The target is adenylate kinase from the Terrabacteria group.

Target sequence: MTKNLILLGLPGAGKGTQAEKIIADYPMVHISTGDIFRANMKEETELGQKAKAFMDAGNLVPDEITNAMVADRLAQSDVVENGFMLDGYPRNEEQAKFLDQFLADRNDKVSATLYFQVPDQVLVDRLMNRGRADDTKDVIAHRLEVNKKANLPLVDYYENHGVLHTIDGNGELDRIYSDVKTVLDALD

Starting minibinder sequence: EEEMSPKDILKALEEQRKYYFYIFKGGDVDEKLSAEEYDDIFDYLYWLYLAIKSLEKEIKEEEEEEKQ

Structure prediction before any mutation:
Amino acid sequence: MTKNLILLGLPGAGKGTQAEKIIADYPMVHISTGDIFRANMKEETELGQKAKAFMDAGNLVPDEITNAMVADRLAQSDVVENGFMLDGYPRNEEQAKFLDQFLADRNDKVSATLYFQVPDQVLVDRLMNRGRADDTKDVIAHRLEVNKKANLPLVDYYENHGVLHTIDGNGELDRIYSDVKTVLDALD
Amino acid sequence: EEEMSPKDILKALEEQRKYYFYIFKGGDVDEKLSAEEYDDIFDYLYWLYLAIKSLEKEIKEEEEEEKQ
Repeated sequence: MTKNLILLGLPGAGKGTQAEKIIADYPMVHISTGDIFRANMKEETELGQKAKAFMDAGNLVPDEITNAMVADRLAQSDVVENGFMLDGYPRNEEQAKFLDQFLADRNDKVSATLYFQVPDQVLVDRLMNRGRADDTKDVIAHRLEVNKKANLPLVDYYENHGVLHTIDGNGELDRIYSDVKTVLDALD
Repeated sequence: EEEMSPKDILKALEEQRKYYFYIFKGGDVDEKLSAEEYDDIFDYLYWLYLAIKSLEKEIKEEEEEEKQ
């Protein structure tokens, strides 16, 4: 059975490390928003050119463009055959609704959303240790607050749809992955 | 040790956004970024945009309240 996964979590929550472990043991295709945009820009697709124009002007790429790129990627045979693991999309409720409709039109659904939860102070400490030279504690804290506020409606959305699985992301990586495997193996 | 004011945080975020736009657009021809690095910068620019807009709103609202 194919599985369609979404990864949620604030920066520093460990999503990337867990994603690497998941793709080593499961067949779904790891898809990040950056990979999708980079491929479309490299291939100079119509959507890629539009997205580049917004980014070059210093603007956010509109949801309509992002959604179309994701839909195009998810329709490819590797994803259809193996399922997906989305990282960095959806980022808001409008995108989540678009994804659910796109999947429903194909007689498919989101299998699980893995929400990696880490205390704010642990996230700040992790980002300070990895930090870019110009990242201060106050700048990091503000970015986390904005990200957290943007994620709340999304977490509520998936919880209300019965697919949200909260993972305690504070602790040893092997224990965190053991919790992930428990969720994924129960999906069958 | 010093707490930054909201306007100082905004300035720092704007400088970060300017720098990472420059890098993302290929401004350093001698430096090659991996696909993972480009992906990280892409995601980072998204959150910088939102953080800047949120803080601009907070500062504007605070200044309007001070006029009352």

All structures and binding effects described here are predicted by computation, not measured.

## Round 1: Position 9

Mutating Ile9 to Met, in the binder's first helix, leaves the ranking about the same. Isoleucine rests against the target's Asp138, Val139 and His142, while the more flexible methionine keeps Asp138 and His142 but lets go of Val139. Contacts gained and lost elsewhere may balance out. The starting design remains the current lead.

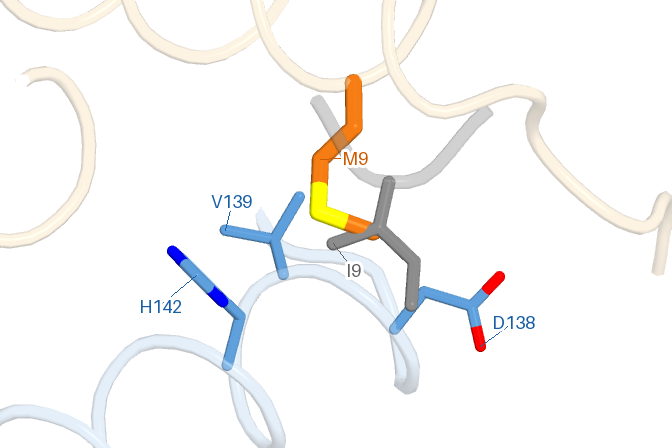
Ile9 to Met near target Asp138, Val139 and His142, with the old side chain gray, the new one orange and target residues blue. These views use one predicted model apiece and draw its polar contacts as dashes; the discussion ignores those that don't recur across predictions.

## Round 2: Positions 35 and 42

Ala35 to Glu and Phe42 to Trp, both in the second helix, together rank better. Tryptophan keeps phenylalanine's contacts with target Thr33, Gly34, Phe37 and Met55 and adds a hydrogen bond to Thr33. Binder position 35 loses a backbone hydrogen bond to target Arg38 and brings a negative charge near target Asp35. The larger ring is therefore the likelier benefit, although neither mutation is tested alone. Both are carried forward.

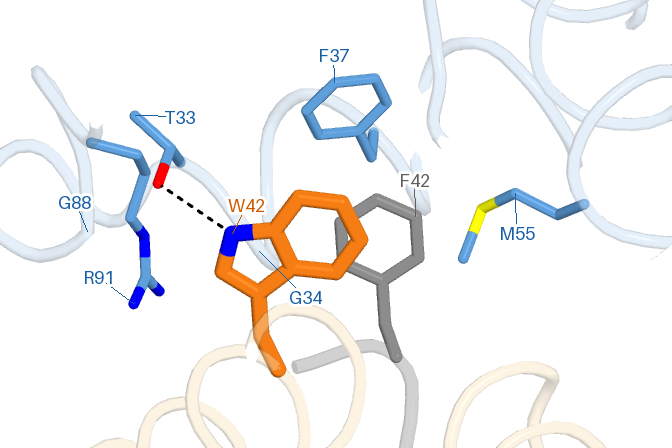
Phe42 to Trp amid target Thr33, Gly34, Phe37 and Met55.

## Round 3: Position 24

Changing Phe24 to Leu in the first helix is predicted to impair binding. In the current lead, the ring spans target Gly34, Phe37, Arg38 and Met41, whereas leucine reaches only Met41. Being hydrophobic seems insufficient on this patch, which appears to reward a broad, flat side chain. Phe24 stays.

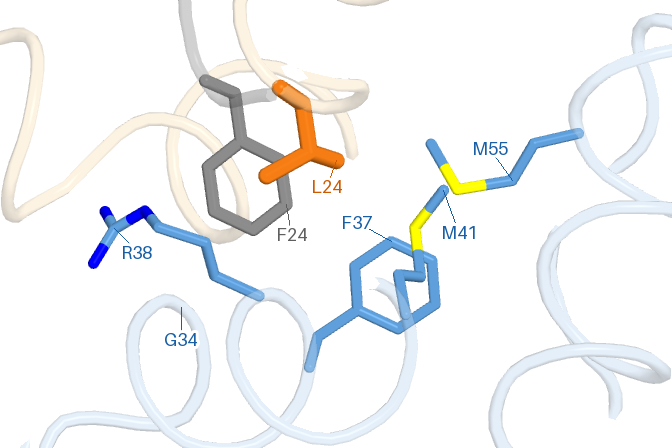
Phe24 to Leu beside target Gly34, Phe37, Arg38 and Met41.

## Round 4: Positions 17 and 50

With Arg17 to Gln and Leu50 to Val, the design ranks worse. In the first helix, arginine only brushes target Met55 and Gly58, and glutamine brushes just Gly58. In the second, leucine sits against target Val146, which the shorter valine merely grazes. Binder Phe21 and Phe24 lose contacts too. Looser packing could explain the decline, but it cannot be assigned to either mutation, and both are dropped.

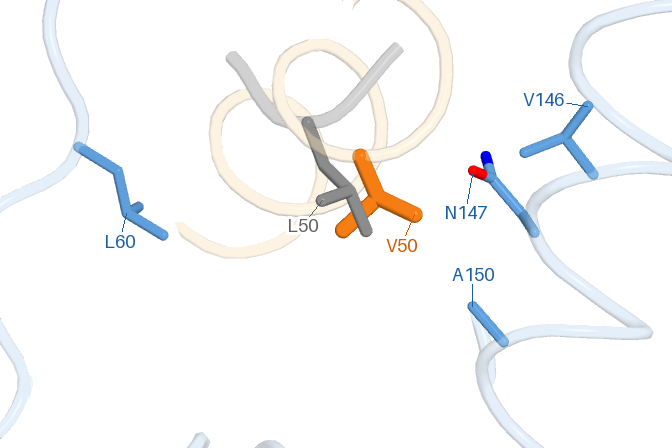
Leu50 to Val near target Leu60, Val146, Asn147 and Ala150.

## Round 5: Positions 4 and 17

The pairing of Met4 to Arg and Arg17 to Asn also ranks worse. Methionine, in the binder's opening loop, leans on target Asp138 and Val139, with a backbone hydrogen bond to Asp138. Arginine trades these for a salt bridge to Asp138 and a hydrogen bond to target Thr136. Asn17 has no lasting contact. An exposed salt bridge competes with water and may not repay the lost interactions, so the current lead's methionine and arginine, which remain, may simply fit better.

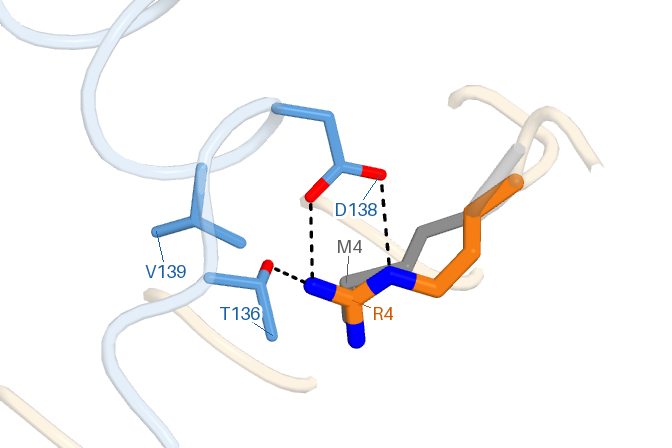
Met4 to Arg beside target Thr136, Asp138 and Val139.

## Round 6: Positions 15 and 45

Predicted binding weakens with Glu15 to Asn and Leu45 to Ala. The original residues only skim target Asp134 and Met55, respectively, and their replacements lose even that. Binder Asp43 also loses a salt bridge to target Lys15. Such light direct contacts explain little; asparagine's poor fit in helices or the loss of leucine's bulk might unsettle the binder itself. Neither mutation is kept.

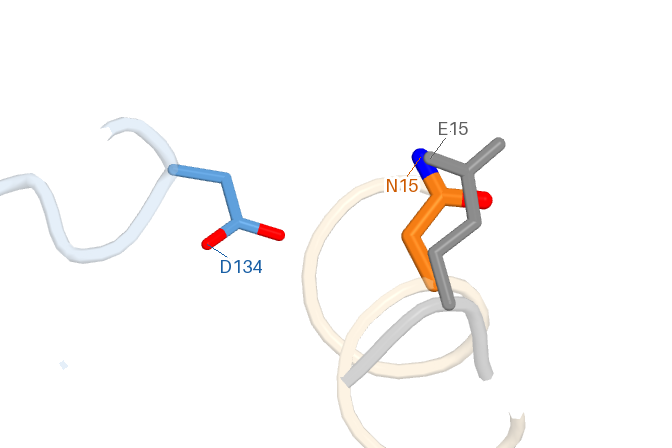
Glu15 to Asn near target Asp134.

## Round 7: Position 49

Tyr49 to Ile, in the second helix, is predicted to improve binding. Tyrosine lies along target Met55, Gly58, Asn59 and Leu60 and hydrogen bonds to the Met55 backbone. Isoleucine gives up that bond and Gly58 but keeps the rest, while binder Leu45 settles against Met55. A compact hydrophobic side chain may nest better between the target's methionine and leucine. Ile49 joins the current lead.

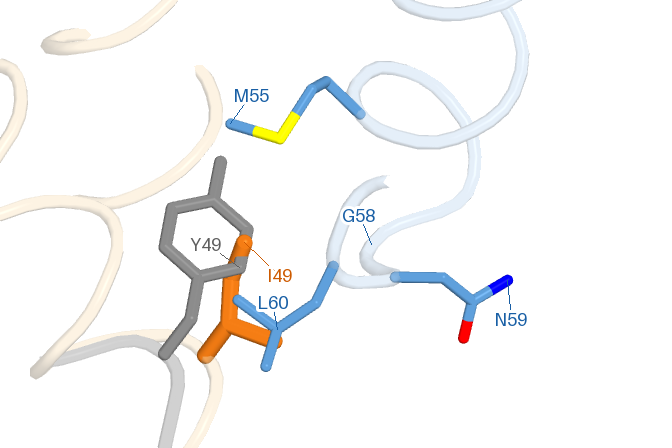
Tyr49 to Ile against target Met55, Gly58, Asn59 and Leu60.

## Round 8: Position 21

Replacing Phe21 with Arg, in the first helix, gives a design that ranks worse. The ring covers target Met41, Lys52, Met55 and Asp56. Arginine forms a salt bridge with Asp56 but abandons the others. Pairing charges apparently does not make up for uncovering the methionines, and Phe21 is retained.

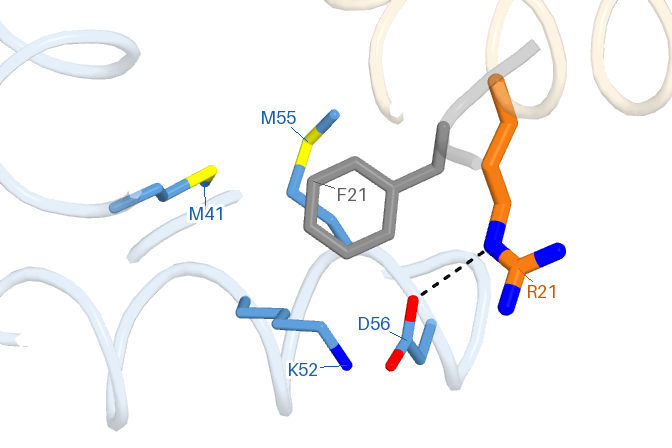
Phe21 to Arg near target Met41, Lys52, Met55 and Asp56.

## Round 9: Position 21

Phe21 to Ile is likewise predicted to impair binding. Isoleucine preserves the nonpolar character but makes only glancing contact with target Met55 and Gly58. It branches close to the backbone and probably lacks the reach to cover the surface the ring occupies. The current lead is unchanged.

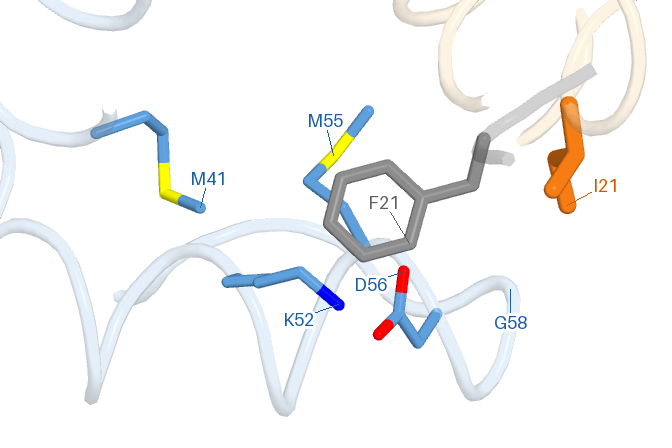
Phe21 to Ile near target Met41, Lys52, Met55, Asp56 and Gly58.

## Round 10: Positions 38 and 42

Tyr38 to Glu, combined with Trp42 to Leu, ranks worse. Binder Tyr38 lies against target Arg38, which glutamate hardly reaches despite its opposite charge. Leucine keeps target Thr33, Gly34 and Phe37 but loses tryptophan's contacts with Met41 and Met55. Removing either ring from the second helix could account for the decline, and both rings stay.

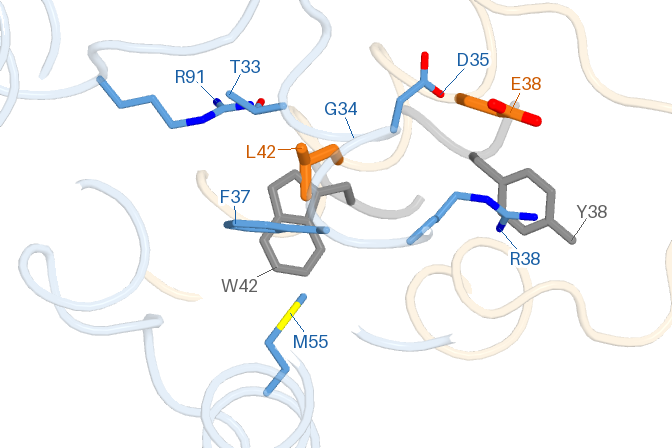
Trp42 to Leu and Tyr38 to Glu near target Thr33, Gly34, Phe37, Arg38 and Met55.

## Round 11: Positions 31 and 49

Glu31 to Lys with Ile49 to Ala lowers predicted binding. Position 31, in the loop between the binder's helices, has no persistent target contact with either charge. Alanine keeps only target Leu60, giving up Met55 and Asn59. Position 49 thus seems to need some bulk even though it does well without a ring, but the charge reversal may also contribute. Both mutations are set aside.

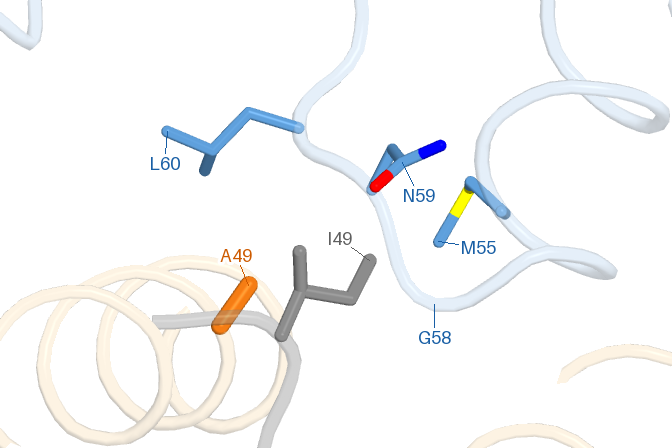
Ile49 to Ala beside target Met55, Gly58, Asn59 and Leu60.

## Round 12: Positions 21 and 46

Phe21 to Leu and Tyr46 to Thr together rank about level with the current lead, which stands. Leucine retains only target Met55 of the ring's partners, but holds it more closely than isoleucine does. Threonine, in the second helix, keeps tyrosine's contacts with target Leu60 and Arg91, and binder Leu50 now meets Leu60. Leucine may be adequate at position 21, or a gain at 46 may mask a loss.

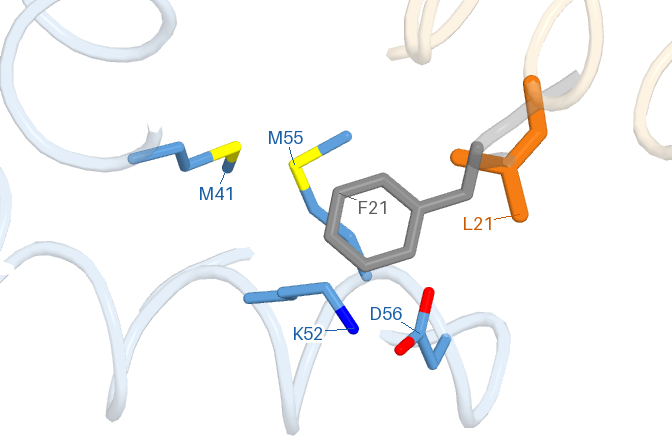
Phe21 to Leu near target Met41, Lys52, Met55 and Asp56.

## Round 13: Position 25

Lys25 to Arg, in the first helix, makes little predicted difference. Both side chains lie against the like-charged target Lys52, but only lysine forms a salt bridge to target Asp56. That bridge appears to count for little, and Lys25 remains.

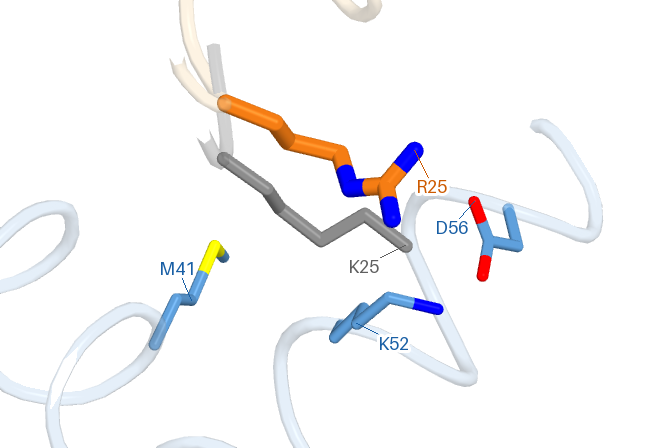
Lys25 to Arg near target Met41, Lys52 and Asp56.

## Round 14: Position 46

On its own, Tyr46 to His ranks better. Histidine touches the same target residues, Leu60 and Arg91, while binder Leu50 gains contact with Leu60 and binder Gln16 with target Asp134. The direct contacts do not explain the gain. Since Leu50 also reaches Leu60 in the threonine variant, a smaller residue at 46 may let its neighbor move closer. His46 enters the current lead.

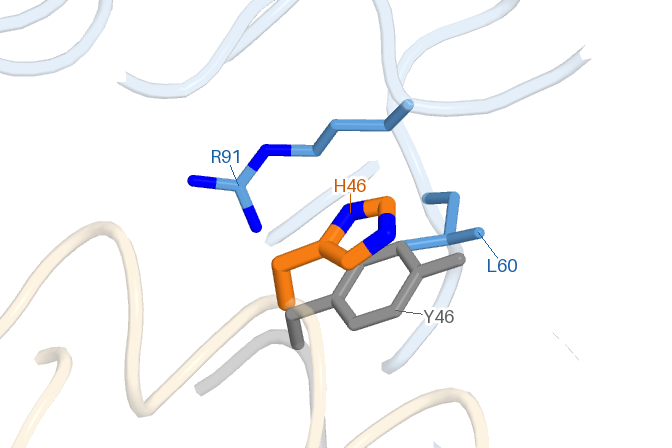
Tyr46 to His beside target Leu60 and Arg91.

## Round 15: Positions 25 and 28

The ranking hardly moves with Lys25 to Gln and Asp28 to Leu. Glutamine exchanges the salt bridge to target Asp56 and the repulsion from target Lys52 for a hydrogen bond to Lys52, possibly an even trade. Position 28, in the connecting loop, makes no stable target contact before or after. Neither mutation is adopted.

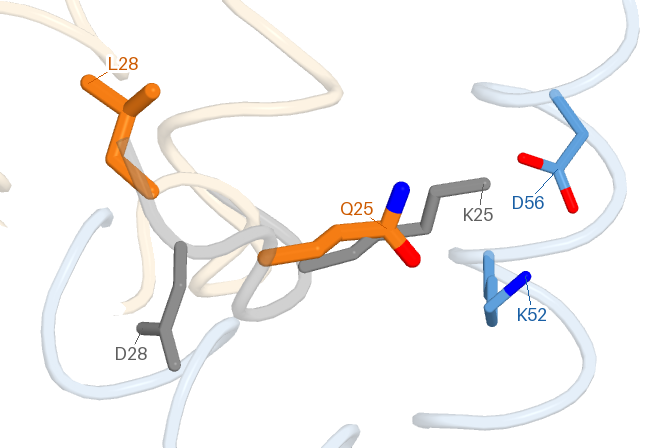
Lys25 to Gln and Asp28 to Leu, shown with target Lys52 and Asp56.

## Round 16: Positions 36 and 51

Glu36 to Ser and Ala51 to Ser, both in the second helix, improve predicted binding. Ser36 removes a negative charge near target Glu20 and lightly touches target Gly16. Ser51 keeps alanine's backbone hydrogen bond to target His142 and its contact with Val146. Binder Asp43 and Trp47 also gain contacts with target Pro11 and Leu10, respectively. Relief of repulsion is a plausible cause, though the mutations are not separated. Both are kept.

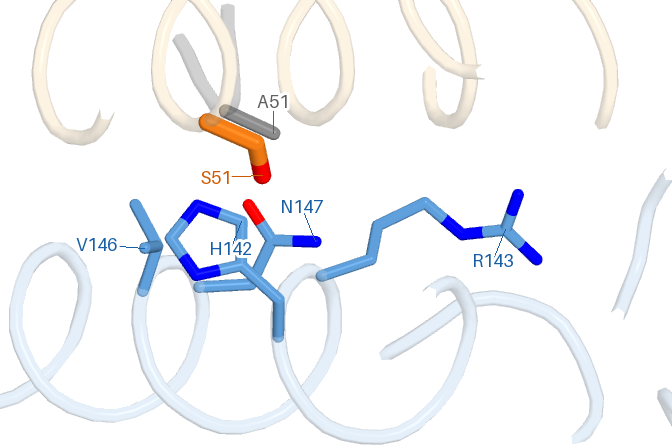
Ala51 to Ser near target His142, Arg143, Val146 and Asn147.

## What the target favors

The best design carries Glu35, Ser36, Trp42, His46, Ile49 and Ser51. It ranks far better than the start, and its interface is predicted with confidence.

Final sequence: EEEMSPKDILKALEEQRKYYFYIFKGGDVDEKLSESEYDDIWDYLHWLILSIKSLEKEIKEEEEEEKQ

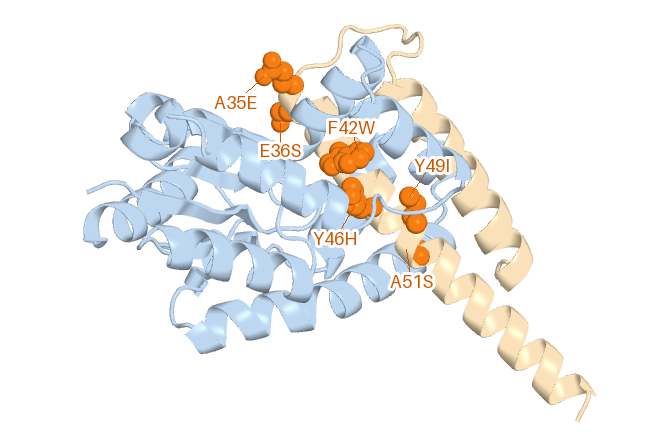
The final complex, with the target pale blue, the binder pale orange and side chains that differ from the start as orange spheres.

The predictions favor broad aromatic side chains at binder positions 21, 24 and 42, covering the target surface around Gly34, Phe37, Met41 and Met55. Beside target Leu60, they prefer moderate size to tyrosine: isoleucine at 49 and histidine at 46. Serine at 36 and 51 is favored as a pair, while position 25 tolerates several long polar residues.

The modelled interface also rests on positions never varied. Binder Gln16 hydrogen bonds to target Asp134, Asp135 and Arg143, Asp43 pairs with target Lys15 and Arg91, and Trp47 lies against target Leu10, Pro11 and Asn147.

The predictions argue against trading nonpolar coverage for a salt bridge, shrinking Phe24 to leucine or putting isoleucine at 21. Less certainly, since the evidence comes from paired mutations, they discourage cutting back positions 42, 49 and 50 or placing a negative charge near target Glu20.